# Substitutions in a minibinder against Streptomyces GrpE

The target was the Streptomyces nucleotide exchange factor GrpE, or possibly one domain of it. Its site combined a largely hydrophobic helical surface with neighbouring strands and loops.

Target sequence: MTQPADPLRIDEQERLLAARPEPPQGVVWRLLRERAQAADAAVAETHRQAGEHKNAFEHFARDVANALHGLHGVTAATAADALPSLTAKLAKALEGSGARFLDPAGEPYEEVEMWADVVGSEQRAGLERAVVAETLQPGLLMADGKLAQRARVYLAVPPAVPERQDGQSERTGQAEQAEQAEQKEQEREGEQE

The binder had 63 residues and met the site with two helices.

Starting sequence: MSKEEIKKKAAINILESIKSGLEVFLKEYKKKNPKSSEESEAIAELVEILIEAIEKKIKKLES

The predicted pose of the binder on its target:
């Protein structure tokens, strides 16, 4: 017959119970508690030297718990409003580990081509160079600088324009000079006020 | 295709993209910490929980 009053047997039973799988939020709470308990025991000796490690883990665990709470609130009806916030919470949680999600949307493609794969493109008027129209998959940069995942993007590119550089370039240059002169006259008049 | 179906598909695609990023992070994190401290095991477990929660949310949205 096992002796239930044995303090060591009670501690073992608590450990066996704590090892069982739990719901995601319950697992986060268990890990925080186990971390704090381990920190109290090991940190009673080494905490005076490395207290920032305990604090960094607790920040990460809180960021994860906040992300799980945000994820719970996502529905088909709320997704457009909720997913940017969820993404920000997850990005914040990963920042605690030194990793970063990379979203190149809106950037000129040449500034991001080293870490972005092009999936497709569309022509868009008014562009002088290709830009990222949409991020289909974010990049992931690890703390050591390793690019663990490339972004996947859809580009907006300038329309194909046949070359008309000889006569048009000369007229454009003269027009720019005229516009600059007009702009200087307007500025001088405005300063006179 | 209805506006609601388009929004649901977009939400699922974003969640799948986030999940993929977390899976890559987890793989690389475990490579860097093969004999894990108690802290690194807990970090990996928290990321696994996030991945599973995202999978469940995707399946809910698909239903």
């Amino acid at each position: 017959m096992t002796q239930p009053a044995d303090p060591l047997r009670i501690d073992e039973q608590e450990r066996l119970l704590a090892a069982r799988p739990e719901p995601p939020q319950g697992v986060v709470w268990r890990l925080l508690r186990e971390r704090a308990q381990a920190a109290d025991a090991a940190v009673a000796e080494t905490h005076r030297q490395a207290g920032e490690h305990k604090n960094a883990f607790e920040h990460f665990a809180r960021d994860v718990a906040n992300a799980l709470h945000g994820l719970h609130g996502v529905t088909a009806a709320t997704a457009a409003d909720a997913l940017p916030s969820l993404t920000a919470k997850l990005a914040k949680a990963l920042e605690g580990s030194g990793a970063r999600f990379l979203d190149p949307a809106g950037e000129p493609y040449e500034e991001v081509e080293m870490w972005a794969d092009v999936v497709g493109s569309e022509q868009r008027a008014g562009l002088e160079r290709a830009v990222v129209a949409e991020t289909l998959q974010p990049g992931l940069l690890m703390a050591d600088g390793k690019l663990a995942q490339r972004a996947r993007v859809y580009l907006a590119v300038p329309p194909a324009v046949p070359e008309r550089q000889d006569g048009q370039s000369e007229r454009t240059g003269q027009a720019e000079q005229a516009e600059q002169a007009e702009q200087k006259e307007q500025e001088r008049e405005g300063e006179q006020e | 295709m209805s506006k609601e179906e388009i929004k649901k598909k977009a939400a699922i695609n974003i969640l799948e993209s986030i999940k993929s990023g977390l899976e890559v992070f987890l793989k690389e994190y475990k490579k860097k910490n093969p004999k894990s401290s108690e802290e690194s095991e807990a970090i990996a477990e928290l990321v696994e929980i996030l991945i599973e929660a995202i999978e469940k949310k995707i399946k809910k949205l698909e239903s």

All structures and effects on binding came from computer modelling, not from measurement. Each variant was made from, and compared with, the parent sequence, meaning the best design up to that point.

Variant 1. I43T+L50K changed two residues on the binder's second helix: Ile43, which lay against target Phe57 and Phe60, and Leu50, which touched target Val64, Leu68 and Leu90. The pair was predicted to diminish binding sharply. No reliable complex emerged. Burying a charged lysine among hydrocarbon side chains was a plausible cost, although the substitutions were not separated here.

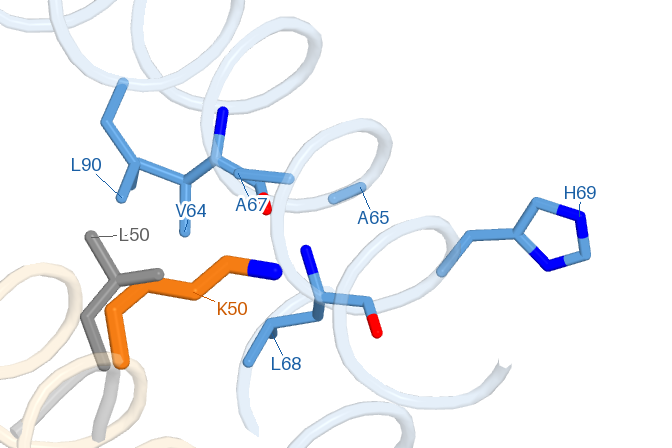
L50K overlaid on the parent's pose near target Val64, Leu68 and Leu90, with the old side chain gray, the new one orange and target residues blue. Here and below, any dashes link polar atoms that lie close in one sampled model; the description keeps to bonds found in a majority of the models.

Variant 2. E39H+L50P replaced the same leucine along with binder Glu39, which rested on target Phe57. Predicted binding diminished, and the binder's placement became uncertain. Proline lacks the backbone hydrogen that a helix needs, so it may have distorted the second helix, but the histidine could also have contributed.

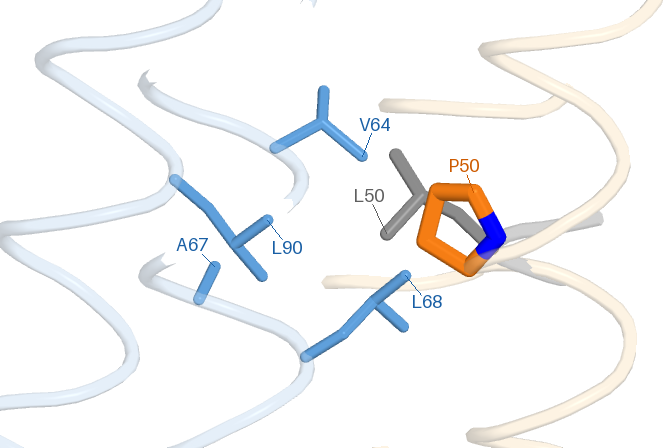
L50P beside target Val64, Leu68 and Leu90.

Variant 3. K7L altered Lys7, on the binder's first helix, which made no consistent contact with the target. This was predicted to diminish binding greatly. The modelled complex was unreliable, and the contacts did not explain the loss.

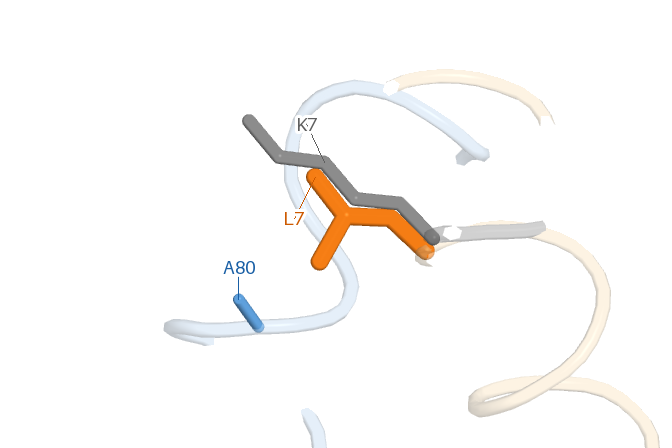
K7L overlaid on the parent's pose near target Ala80.

Variant 4. In V24N+K32Q, the first helix gave up Val24, which touched target Leu140 and Ala148, and Lys32, which formed a salt bridge with target Asp144. Computed binding diminished steeply, with no dependable pose. A polar amide on a hydrophobic patch, the lost charge pair, or both could have been responsible.

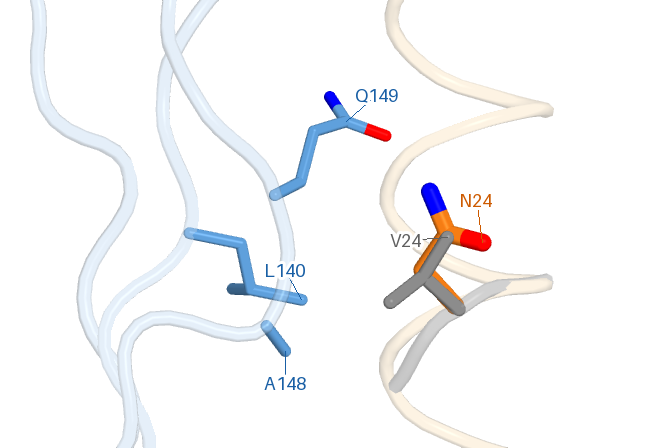
V24N superimposed on the parent's pose beside target Leu140, Ala148 and Gln149.

Variant 5. A42V+K57R lay on the second helix. Binder Ala42 had touched target Phe57, while binder Lys57 had hydrogen-bonded to the backbone of target Leu71, His72 and Val74. The substitutions were predicted to diminish binding. New contacts could not be assigned, but branched valine suits helices less than alanine, and arginine's broader tip may have fitted that backbone poorly.

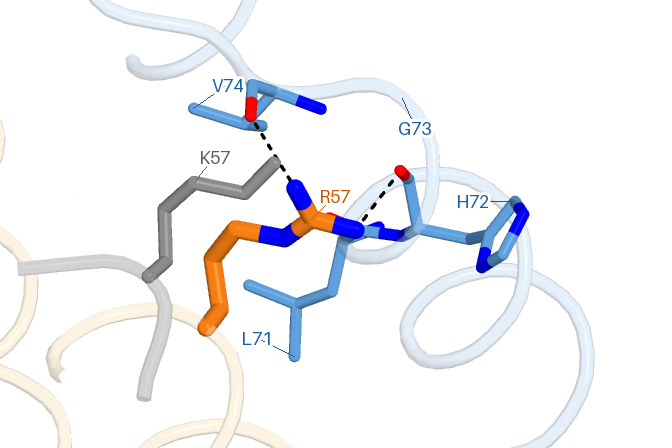
K57R beside target Leu71, His72 and Val74.

Variant 6. Y29I+L61R exchanged binder Tyr29, which grazed target Met142, and binder Leu61, which sat against target Thr75 and Ala76. Binding was predicted to diminish markedly, and no clear arrangement was found. Arginine may have been too long and polar for leucine's place, though the loss of the tyrosine ring could also have mattered.

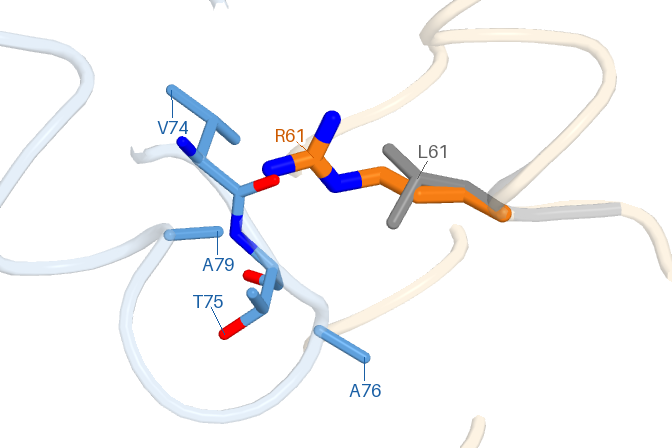
L61R overlaid on the parent's pose near target Thr75, Ala76 and Ala79.

Variant 7. G21Y+L46A involved both helices. Binder Gly21 had lightly brushed target Phe101, Leu140 and Gln149, and binder Leu46 had nestled among target Phe57, Phe60, Ala61 and Val64. Predicted binding diminished severely, leaving the pose unresolved. Tyrosine may have crowded one patch while alanine left a cavity in the other.

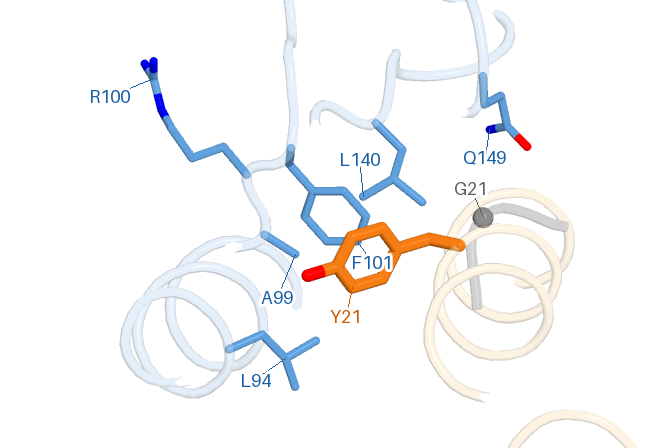
G21Y among target Phe101, Leu140 and Gln149.

Variant 8. L22D put aspartate on the first helix where Leu22 had met target Leu94. This alone was predicted to diminish binding greatly. Although the model gave no trustworthy contacts, the likely cost was stripping water from a carboxylate beside a nonpolar residue that offered nothing in return.

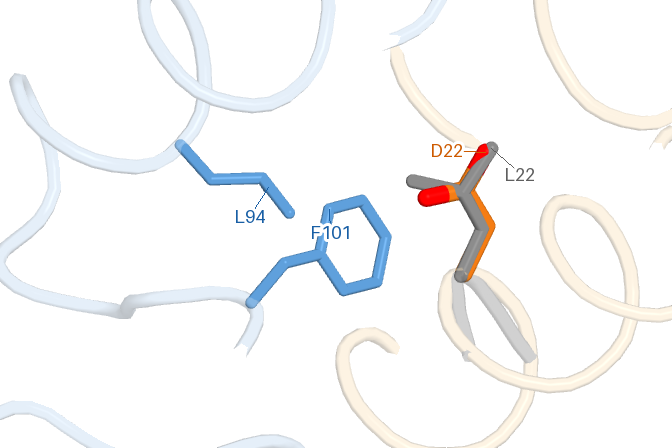
L22D superimposed on the parent's pose near target Leu94 and Phe101.

Variant 9. F25V replaced binder Phe25, whose ring reached target Leu94, Ser97, Ala99 and Met142. Modelled binding diminished sharply, and the binder could not be placed with confidence. Valine, though hydrophobic, was probably too short to span these residues.

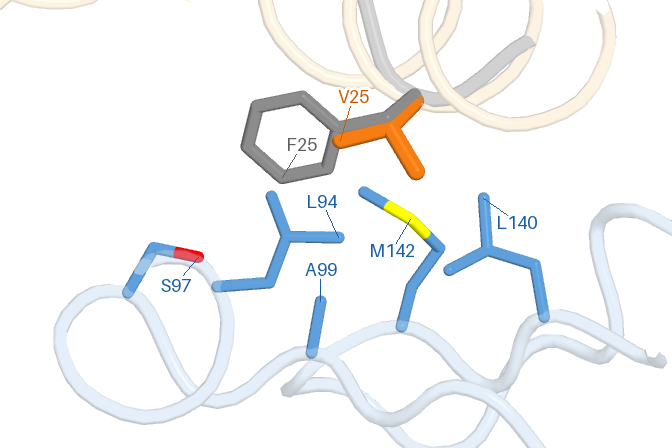
F25V overlaid on the parent's pose among target Leu94, Ser97, Ala99 and Met142.

Variant 10. G21N added a side chain at binder Gly21, which had only skimmed target Phe101, Leu140 and Gln149. It was predicted to diminish binding. The geometry was uncertain, but asparagine's shape and polar amide may have suited this partly hydrophobic space poorly.

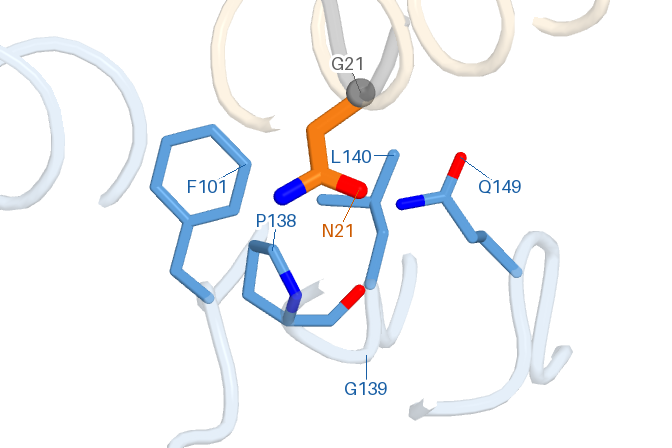
G21N overlaid on the parent's pose near target Phe101, Leu140 and Gln149.

Variant 11. E39Y changed Glu39, early in the binder's second helix, where it had leaned on target Phe57. The substitution was predicted to boost binding. Tyr39 kept that contact and added target His53 and Lys54, although binder Ile49 lost touch with target Leu68. The flat ring probably covered this partly aromatic surface better than glutamate had. This variant became the parent sequence.

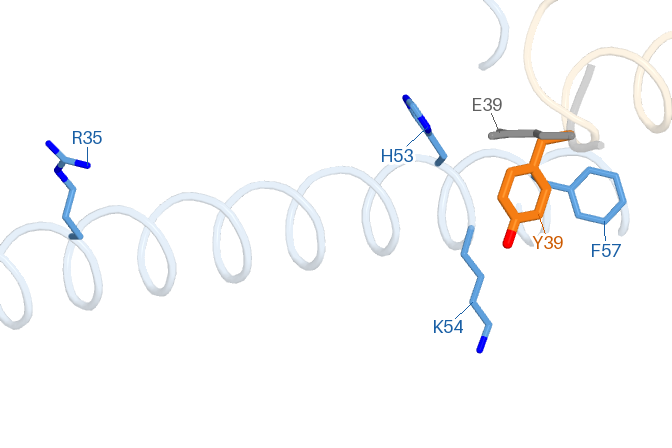
E39Y beside target His53, Lys54 and Phe57.

Variant 12. F25V+Y39D replaced two binder rings: Phe25, against target Leu94, Ala99 and Met142, and Tyr39, against target His53, Lys54 and Phe57. Predicted binding diminished greatly, with no credible pose. F25V had already been costly alone, so the aspartate's share could not be judged.

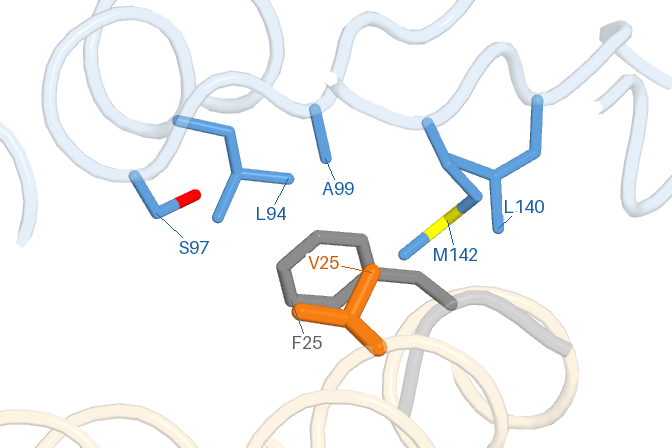
F25V near target Leu94, Ala99 and Met142.

Variant 13. I18L+S40Q altered binder Ile18, in marginal contact with target Thr87, Leu90 and Phe101, and binder Ser40, which had no stable partner on the target. Together they were predicted to boost binding. Leu18 settled against target Leu86, Thr87 and Leu90, while Gln40 touched and hydrogen-bonded to target His53. Elsewhere, binder Ser37 also bonded to that histidine and binder Ile43 reached target Ala56, while binder Lys57 stopped packing against target His72. Leucine's different branching and glutamine's longer reach may each have helped. Both were carried into the parent sequence.

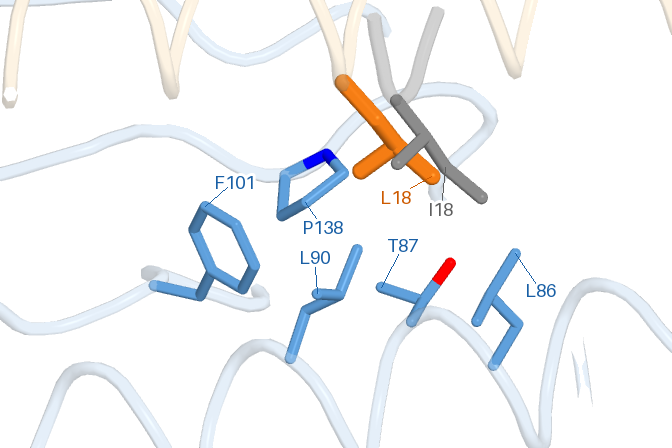
I18L beside target Leu86, Thr87 and Leu90.

Variant 14. I43T changed only binder Ile43, which by then touched target Ala56, Phe57 and Phe60. Predicted binding was essentially unchanged, and the parent sequence was kept. Thr43 retained only the Phe60 contact, but a hydrogen bond from binder Ser20 to target Gln149 and a salt bridge from binder Lys32 to target Asp144 appeared, perhaps compensating. This tolerance pointed to L50K as the main problem in variant 1, although the parents differed.

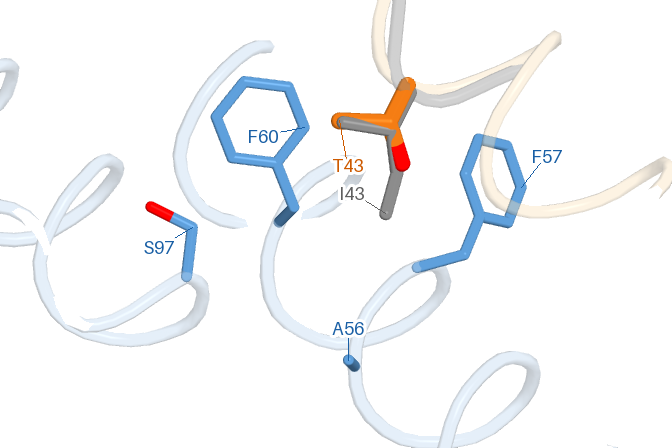
I43T near target Ala56, Phe57 and Phe60.

Variant 15. L22W+E28Y placed aromatic residues on the first helix. Binder Leu22 had contacted target Leu94, and binder Glu28 had lain against target Met142 while forming a salt bridge with target Lys146. The pair was predicted to diminish binding strongly. No well-defined complex resulted; tryptophan's bulk, the missing negative charge, or both were possible causes.

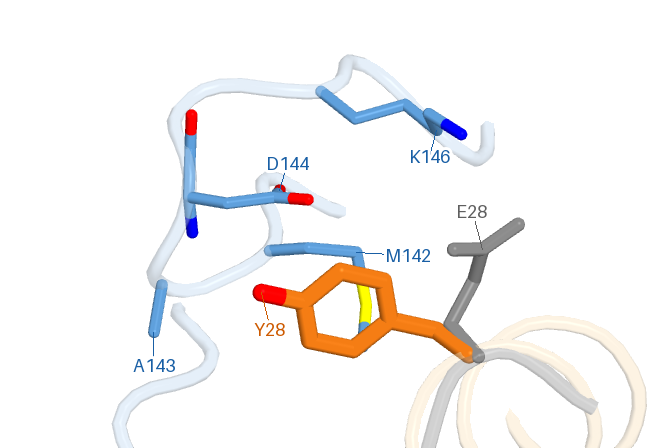
E28Y superimposed on the parent's pose near target Met142, Asp144 and Lys146.

Variant 16. K7L+G21T revisited binder Lys7, still without a regular target contact, and binder Gly21, which just reached target Leu140 and Gln149. This combination was predicted to boost binding and became the parent sequence. Thr21 fitted against target Phe101, Leu140 and Gln149 and hydrogen-bonded to the last, while binder Ser17 gained a hydrogen bond to the backbone of target Leu136. Leu7 found no steady partner. Compact threonine, offering both a methyl and a hydroxyl, plausibly matched this mixed surface better than asparagine or tyrosine, but it was never tested alone.

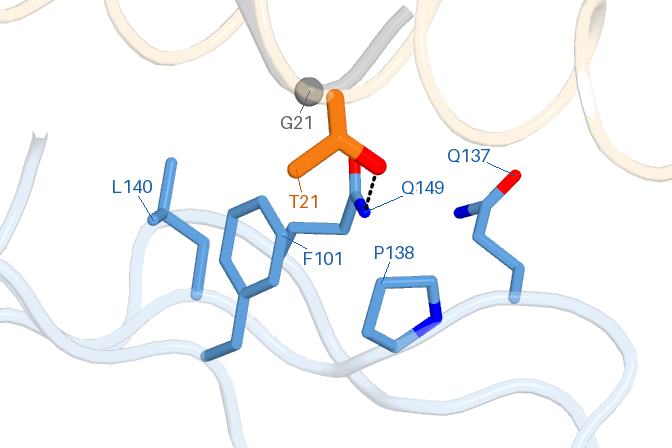
G21T among target Phe101, Leu140 and Gln149.

Variant 17. N13R+V47T replaced binder Asn13, which had no persistent target contact, and binder Val47, which rested on target Phe60. Binding was predicted to stay about the same, so neither substitution was kept. Arg13 formed a salt bridge with target Glu134, but Thr47 only grazed Phe60, and binder Leu46 and Leu50 lost contact with target Val64. Looser packing may have offset the new charge pair.

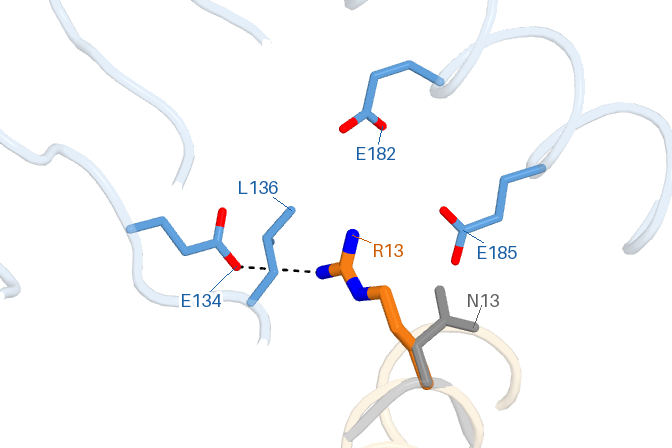
N13R near target Glu134 and Leu136.

The best design was variant 16, which carried K7L+I18L+G21T+E39Y+S40Q. Together these substitutions were predicted to boost binding greatly over the start, and the interface was modelled with confidence.

Final sequence: MSKEEILKKAAINILESLKSTLEVFLKEYKKKNPKSSEYQEAIAELVEILIEAIEKKIKKLES

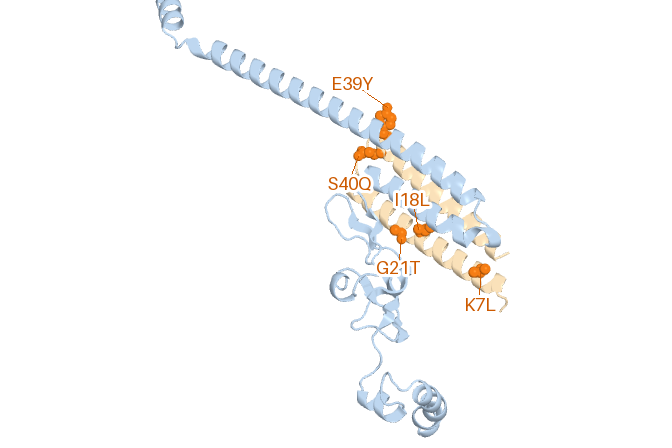
The final complex, with the target pale blue, the binder pale orange and side chains that differ from the start as orange spheres.

Against this target, the predictions favored closely fitted hydrophobic side chains on both binder helices. On the first, these were leucines at 18 and 22, Val24 and the ring of Phe25. On the second, Leu46 and Leu50 covered the target's nonpolar helical surface, and tyrosine at 39 extended the contact around target Phe57. Favored designs also gave polar binder residues specific partners: small Thr21 with target Gln149, Glu28 with target Lys146, Gln40 with target His53, and Lys57 with the target backbone. Several of these preferences rested only on paired substitutions, and binder position 43 tolerated threonine.

The predictions most directly disfavored aspartate at binder position 22, valine at 25 and asparagine at 21. Paired substitutions also argued, less firmly, against charge or proline at 50, bulky rings at 21 or 22, a polar residue at 24 and a shortened side chain at 46.